Q: The target is a fibronectin type III domain-containing protein from Aquimarina.

Target sequence: MKYLNNLVIVVTFLALCSCSNDDALPPVEPSAVDLLFPDNNQVCQEGEIINSNVITIPFEWSTDEKATSYGLEITSITSPEMRKLIPTTDTKATVELSPGTQYKWKVVSINGSETAASEIWNFYTQGEAITNHVPFPAEITVQDNGNSTVDLSWDAVDLDGDISYYNIYLLDKNPPTLYKEKVTVTSIKAIPLISGKQYYLEIDVIDSTGNKAKSKTSFMVK

Starting minibinder: QVFTDEDYERGIFEIPGPDKPPGKPVRMTEDEAVEFLEERLKNPNLAPFFREYYEEALEFIEKRRQ

Backbone model:
Amino acid sequence: MKYLNNLVIVVTFLALCSCSNDDALPPVEPSAVDLLFPDNNQVCQEGEIINSNVITIPFEWSTDEKATSYGLEITSITSPEMRKLIPTTDTKATVELSPGTQYKWKVVSINGSETAASEIWNFYTQGEAITNHVPFPAEITVQDNGNSTVDLSWDAVDLDGDISYYNIYLLDKNPPTLYKEKVTVTSIKAIPLISGKQYYLEIDVIDSTGNKAKSKTSFMVK
Amino acid sequence: QVFTDEDYERGIFEIPGPDKPPGKPVRMTEDEAVEFLEERLKNPNLAPFFREYYEEALEFIEKRRQ
């Protein structure tokens, strides 16, 4: 017991010589990496075709010497709820994706609880798209009017021209409940809300075949 | 999605290990994965990327159980 305590004290004493360096420095915040491949806005990104539904795409980014790991985030523009999250200690990964599909991606540098996100790049994969096109998710804008009301506006791109309607979910709880259903305009003005509360907003874009894409955001009412 | 439907049908899940930084993925059954994911989500210092990863993994499993 006394010898083991002395050994621990001696190890702690030797660690004091290096412990001042460790204890004096906060955890290092990682830096955002540079994305390298696929190129931003690449229109026909070639990859290895596995079958009619699967193409593999390599991803590469720069090293951040302060990061202990990276998170690769890849999101399909047409099915954003099916994004891929790939943790790695490498600066590259090869990922199975769908052909004829637009993706956006970023890399998060990670060191413990500290993170830094890269820019977001996008590209289209080569090949024919899988059937049953979904609408693009809406881009949401919330304007606080400063009088306990907000204006909502959104923009949705549908290359097929078949957007049918939107459903709006809004509440001070997550997930929000239905606020307005089957809306055919792209804005709602002067919504009365409670100052000082956090609100959760979801918008579904629904096309004429019933496909949908969901967008989510949150905001504080001033 | 962090898993495929094929992964679910296999009944074997590979999830980033408990180490810091995240270590080699650990293979688990569905029930082990749910318990592991719920325990990891209790960590208030979890990097947002891993919180989202574990939340999506848990949602994936729970959606398919219903």

A: Every structure and binding outcome here is a computed prediction, not a measurement.

Q: The first step changes binder Phe50 to Leu and Glu52 to Arg, in helix 3. What happens?

A: Phe50 rests against target Pro87 and Ile110, while Glu52 pairs with target Arg83 near Glu73. The variant underperforms the start in silico. The binder shifts and Leu50 only grazes its partners. Arg52 pairs with target Glu73 but sits near Arg83, trading one repulsion for another, so lost packing may be the cost.

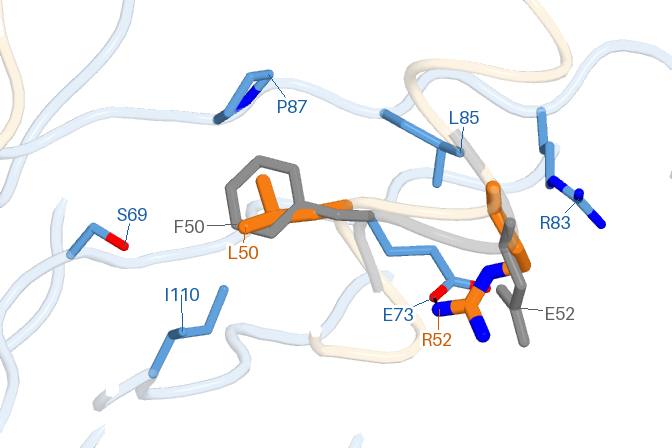
Phe50 to Leu and Glu52 to Arg, old side chains gray and new orange, with target Glu73, Arg83, Pro87 and Ile110 in blue. Throughout, dashed lines are the polar contacts of just the one model drawn; some don't hold up in repeat predictions, and the text doesn't count them.

Q: Back on the starting binder, what about Pro21 to Ser and Phe49 to Val?

A: Loop residue Pro21 has no stable contact; Phe49, in helix 3, covers target Gly71, Glu73, Leu85, Ile86, Pro87 and Ile110. This pair outperforms the start in silico, becoming the best design so far. Val49 settles against target Leu85, Val108 and Ile110. Binder Gln1 gains packing with target Pro80 and a backbone hydrogen bond to Glu81. Binder Phe50 reaches target Leu85, though Tyr53 leaves target Pro87. The smaller valine may let the binder reseat, but Ser21, brushing target Pro87, could contribute.

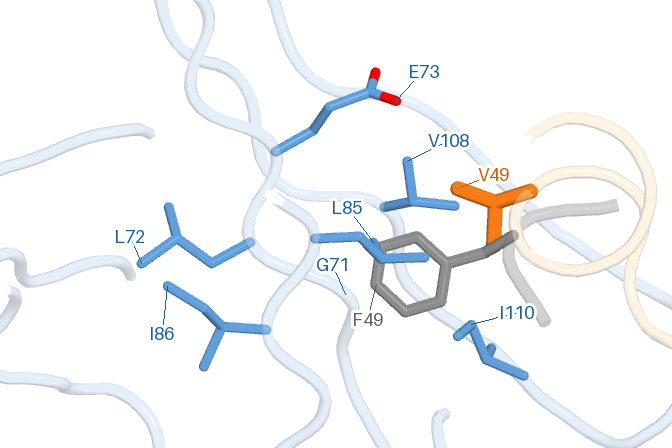
Phe49 to Val, with target Leu85, Val108 and Ile110.

Q: Keeping those, how do binder Tyr8 to Trp and Phe50 to Met fare?

A: Tyr8, in helix 1, has no lasting contact; Phe50 lies on target Leu85, Pro87 and Ile110. In silico, this greatly underperforms the best design so far, and no reliable complex emerges. Flexible methionine may replace the ring poorly, or tryptophan may disturb the fold.

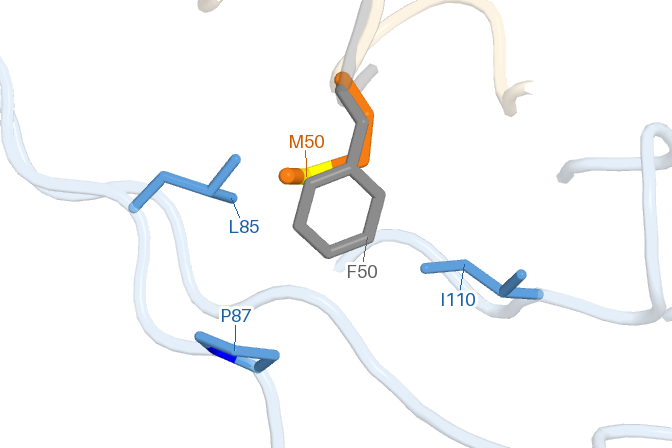
Phe50 to Met, with target Leu85, Pro87 and Ile110.

Q: And Gln1 to Ser with Val2 to Glu, at the binder's N-terminus?

A: Gln1 contacts target Pro80 and Met82 and forms backbone hydrogen bonds with Glu81 and Arg83; Val2 skims target Met82 and Arg83. The result underperforms badly in silico. Both new residues lose contact, and the binder moves toward target Glu96, pulling Val49 off target Leu85 and Val108. The terminus seems to be an anchor.

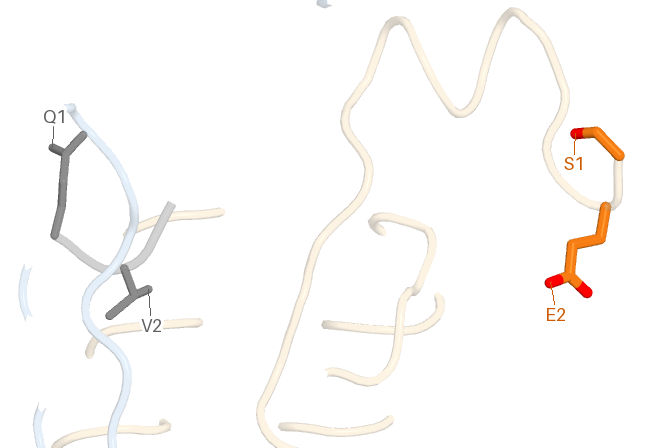
The binder's Gln1 to Ser and Val2 to Glu substitutions.

Q: What of binder Ala47 to Val, Phe50 to Trp, Tyr53 to Arg and Glu56 to Asp?

A: Loop residue Ala47 grazes target Ile110, Gly112, Ser113 and Thr115. In helix 3, Phe50 and Tyr53 share target Leu85, and Glu56 forms a salt bridge with target Arg83. The set underperforms heavily in silico, leaving the binder's placement uncertain. Added bulk, charge beside a hydrophobic patch and a shorter acid are all possible causes.

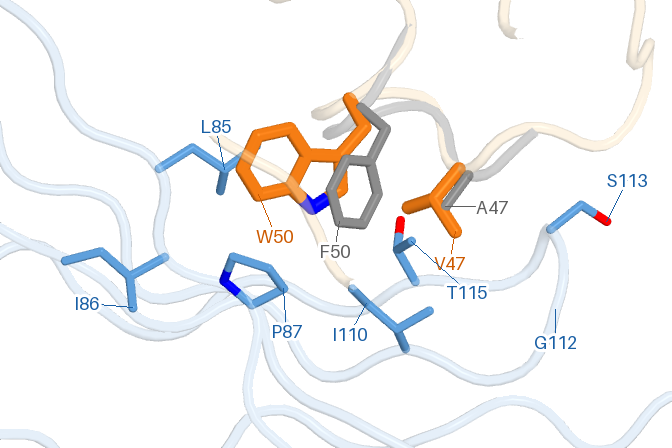
Phe50 to Trp and Ala47 to Val, with target Leu85, Pro87 and Ile110.

Q: Suppose binder Lys20 goes to Ser and Val49 back to Phe?

A: Lys20, in a loop, brushes target Thr89; Val49 sits on target Leu85, Val108 and Ile110. This underperforms in silico. Phe49 regains broad contact, but the binder shifts and its Gln1 loses target Pro80, Glu81 and Met82. More local packing apparently costs the anchor elsewhere.

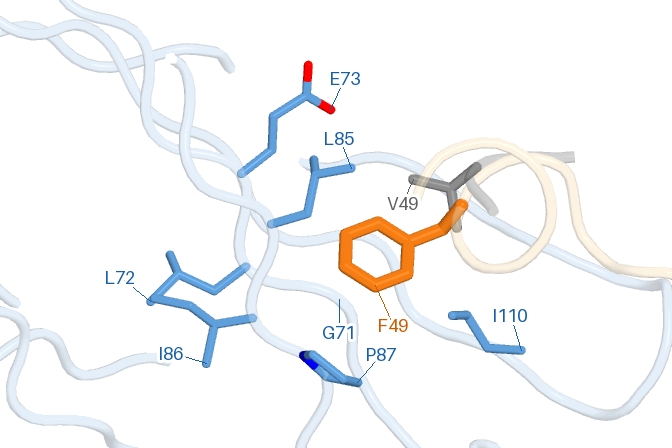
Val49 to Phe, with target Gly71, Leu85, Ile86, Pro87 and Ile110.

Q: How about binder Gln1 to Asn, Lys20 to His, Pro22 to Phe and Phe50 to Val?

A: Gln1 holds target Pro80 through Arg83, Lys20 and Pro22 skim target Thr89 and Pro87 respectively, and Phe50 covers the hydrophobic patch. The combination underperforms by far in silico, with no dependable pose. Shortening two interface side chains may be responsible.

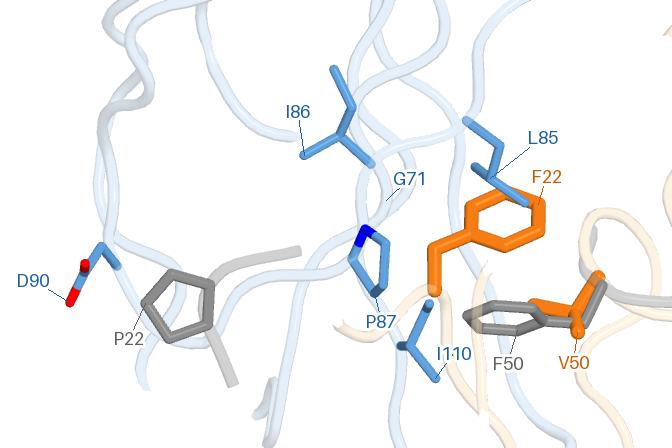
Pro22 to Phe and Phe50 to Val, with target Leu85, Pro87 and Ile110.

Q: What comes of binder Phe50 to Met with Glu56 to Ile?

A: Phe50 meets target Leu85, Pro87 and Ile110, and Glu56 pairs with target Arg83. In silico the variant underperforms severely and cannot be placed confidently. Isoleucine cannot form a salt bridge, which plausibly compounds losing the ring.

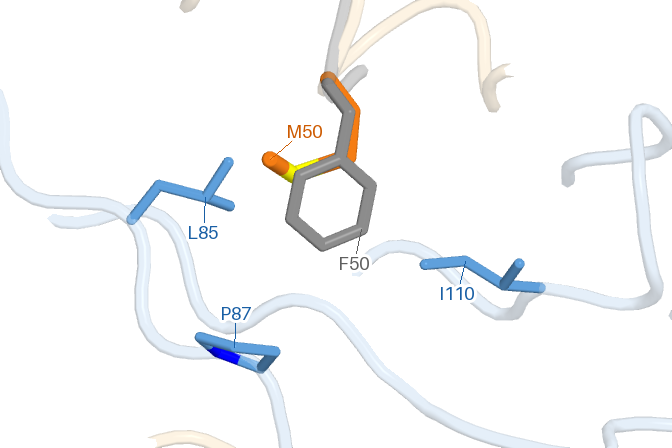
Phe50 to Met, beside target Leu85, Pro87 and Ile110.

Q: And binder Phe3 to Ala, Ser21 to Thr, Pro22 to Asn and Phe50 to Tyr?

A: Phe3 grazes target Met82, Ser21 and Pro22 graze target Pro87, and Phe50 occupies the hydrophobic patch. This step underperforms markedly in silico. Tyr50 keeps target Leu85 and Pro87 but loses Ile110. Binder Tyr53 and Phe60 gain target Arg83 and Met82 respectively, while Gln1 loses target Pro80, Glu81 and Met82. The new contacts seemingly cannot replace that anchor.

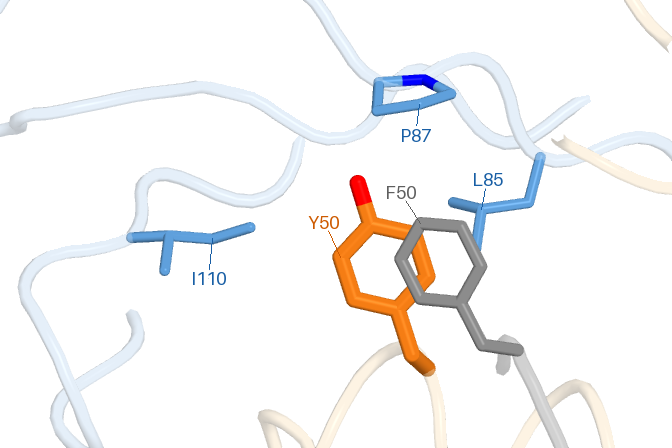
Phe50 to Tyr, with target Leu85, Pro87 and Ile110.

Q: What if the binder takes Lys20 to Ser, Ser21 to Val, Arg27 to Glu and Val49 to Phe?

A: Lys20 and Ser21 lightly touch target Thr89 and Pro87, strand residue Arg27 has no regular partner, and Val49 meets target Leu85, Val108 and Ile110. The design underperforms in silico. Again Phe49 spreads out while Gln1 loses contacts, supporting the idea that this ring displaces the terminus.

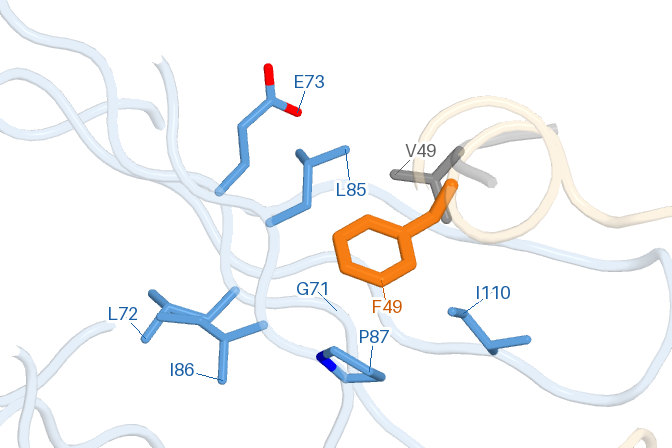
Val49 to Phe, beside target Gly71, Leu85, Pro87 and Ile110.

Q: How do the binder loop substitutions Asp19 to Met and Ala47 to Tyr do?

A: Asp19 skims target Pro87, and Ala47 the target's turn around Gly112. They underperform by a wide margin in silico. No trustworthy pose results; tyrosine may be too large beside that turn.

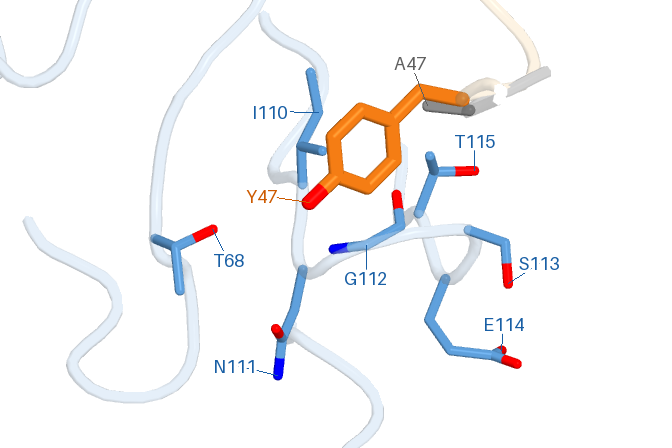
Ala47 to Tyr, with target Ile110, Gly112, Ser113 and Thr115.

Q: And binder Pro22 to Ala with Glu52 to Gln?

A: Pro22 only brushes target Pro87, and Glu52 now only brushes target Arg83. In silico, the pair greatly underperforms, with no reliable placement. Such faint contacts do not explain it.

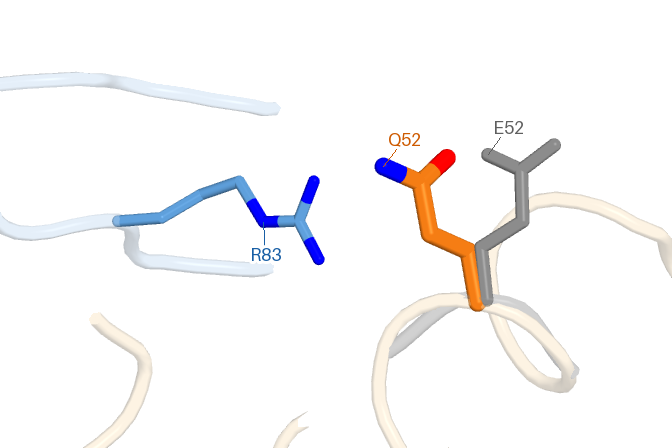
Glu52 to Gln, with target Arg83.

Q: What about binder Phe3 to Arg and Lys20 to Arg?

A: Phe3 grazes target Met82, and Lys20 target Thr89. This underperforms sharply in silico. The binder adopts a different pose, where neither arginine finds a steady partner. Positive charge may be unwelcome near target Met82 and Arg83.

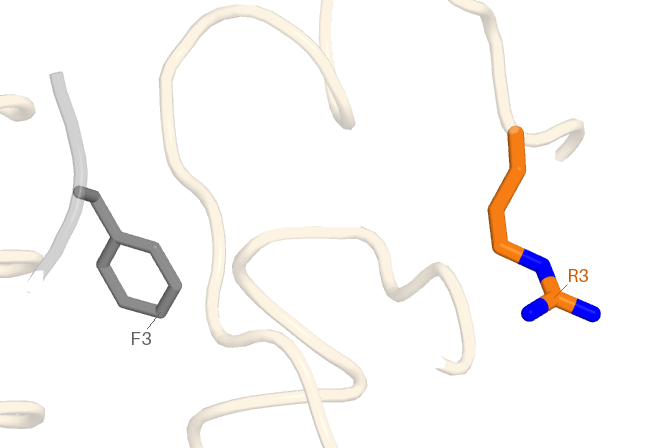
The binder's Phe3 to Arg substitution.

Q: What follows from binder Gly17 to Tyr, Ala47 to Val, Tyr53 to His and Glu56 to Gln?

A: Loop residues Gly17 and Ala47 skim target Pro87 and the Gly112 turn; Tyr53 leans on target Leu85, and Glu56 pairs with target Arg83. The set underperforms heavily in silico and yields no convincing complex. Crowded loops or the neutralized salt bridge could account for that.

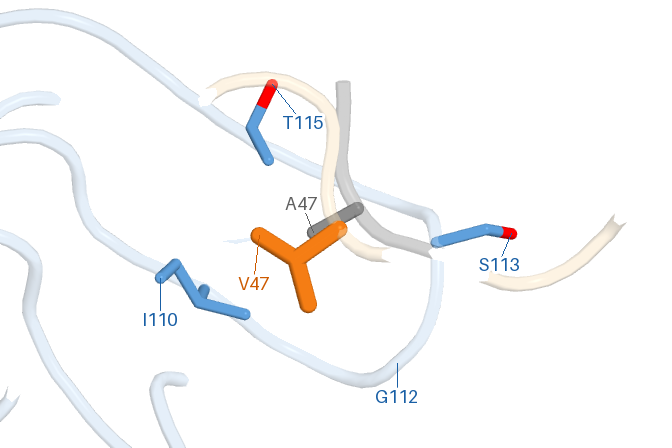
Ala47 to Val, with target Ile110, Gly112, Ser113 and Thr115.

Q: And binder Phe3 to Trp, Lys20 to Phe, Pro22 to Gly and Asn45 to Lys?

A: These loop residues lightly touch target Met82, Thr89, Pro87 and the Gly112 turn, respectively. Together the substitutions outperform the best design so far in silico and are carried forward. Contacts stay light, with Phe20 now near target Pro87, and do not explain the gain. Glycine might let the loop relax, but no substitution can be credited alone.

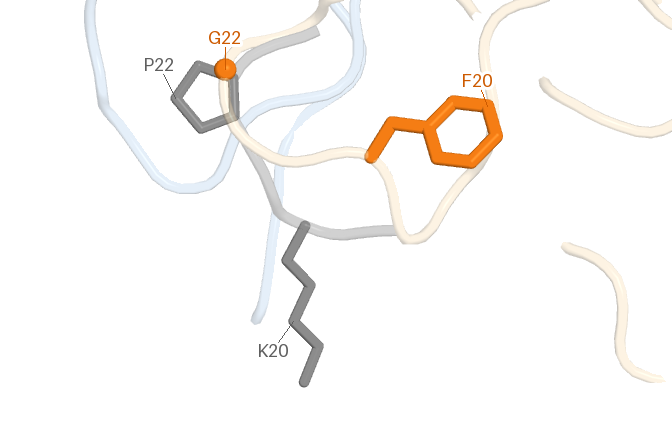
The binder's Lys20 to Phe and Pro22 to Gly substitutions.

Q: On this new binder, what do Tyr8 to Trp and Phe50 to Met do?

A: Tyr8 still lacks a stable contact, and Phe50 rests on target Leu85 and Pro87. Once more the pair underperforms badly in silico, without a dependable pose. Either the lost ring or a disturbed fold remains plausible.

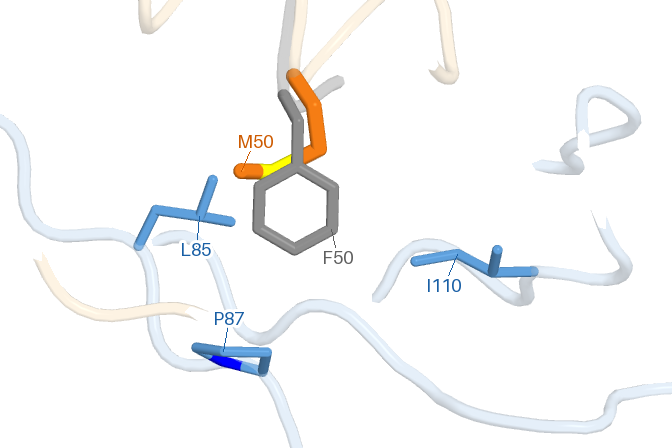
Phe50 to Met, near target Leu85, Pro87 and Ile110.

Q: How about binder Phe20 to Ser, Ala47 to Ser, Pro48 to Lys and Phe50 to Met?

A: Phe20 brushes target Pro87, Ala47 and Pro48 skim target Ser113 and Thr115, and Phe50 covers target Leu85 and Pro87. In silico this underperforms by far, its placement unresolved. Besides removing two rings, it loses a proline that may help start helix 3.

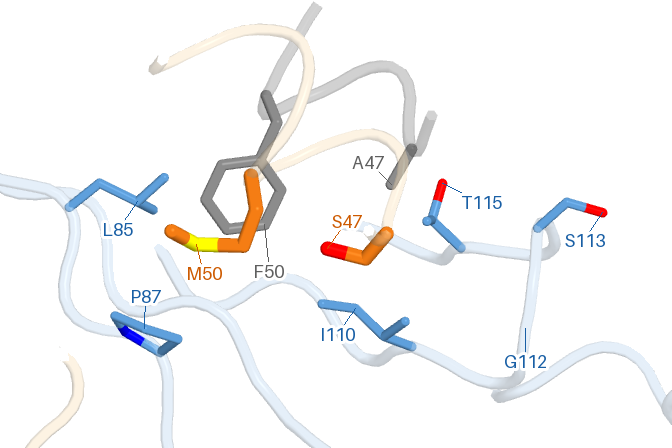
Phe50 to Met and Ala47 to Ser, with target Leu85, Pro87, Ser113 and Thr115.

Q: And binder Lys45 to Arg, Phe50 to Met, Tyr53 to Glu and Glu56 to His?

A: Lys45 grazes target Gly112 and Ser113, Phe50 and Tyr53 share target Leu85, and Glu56 pairs with target Arg83. The variant underperforms severely in silico, giving no credible pose. Helix 3 probably loses both hydrophobic packing and its charge pairing.

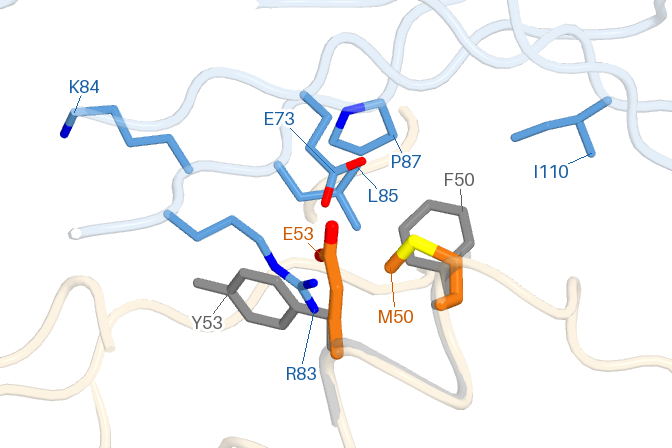
Tyr53 to Glu and Phe50 to Met, with target Arg83, Leu85 and Pro87.

Q: Which design is best overall?

A: The binder carrying Phe3 to Trp, Lys20 to Phe, Pro21 to Ser, Pro22 to Gly, Asn45 to Lys and Phe49 to Val. It far outperforms the start in silico, with a confidently predicted interface.

Final sequence: QVWTDEDYERGIFEIPGPDFSGGKPVRMTEDEAVEFLEERLKNPKLAPVFREYYEEALEFIEKRRQ

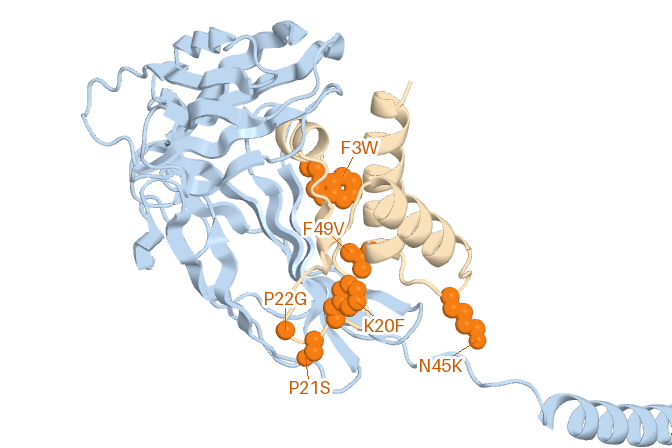
The final complex, target pale blue and binder pale orange, with side chains that differ from the start as orange spheres.

Q: What does this target want from a binder?

A: The predictions favor hydrophobic cover for its strands: compact Val49 against target Leu85, Val108 and Ile110, binder Phe50 and Pro16 over target Leu85 and Pro87, and binder Tyr53 on that same leucine. Around these, they favor an acidic Glu56 facing target Arg83, and backbone hydrogen bonds from Gln1 to target Glu81 and Arg83 and from binder Gly23 to target Pro87.

In the binder, they disfavor phenylalanine at 49, bulk at 47, replacing Phe50, Tyr53 or Glu56, and changes that dislodge the N-terminus. Because substitutions always come in groups, each single-position preference remains an inference.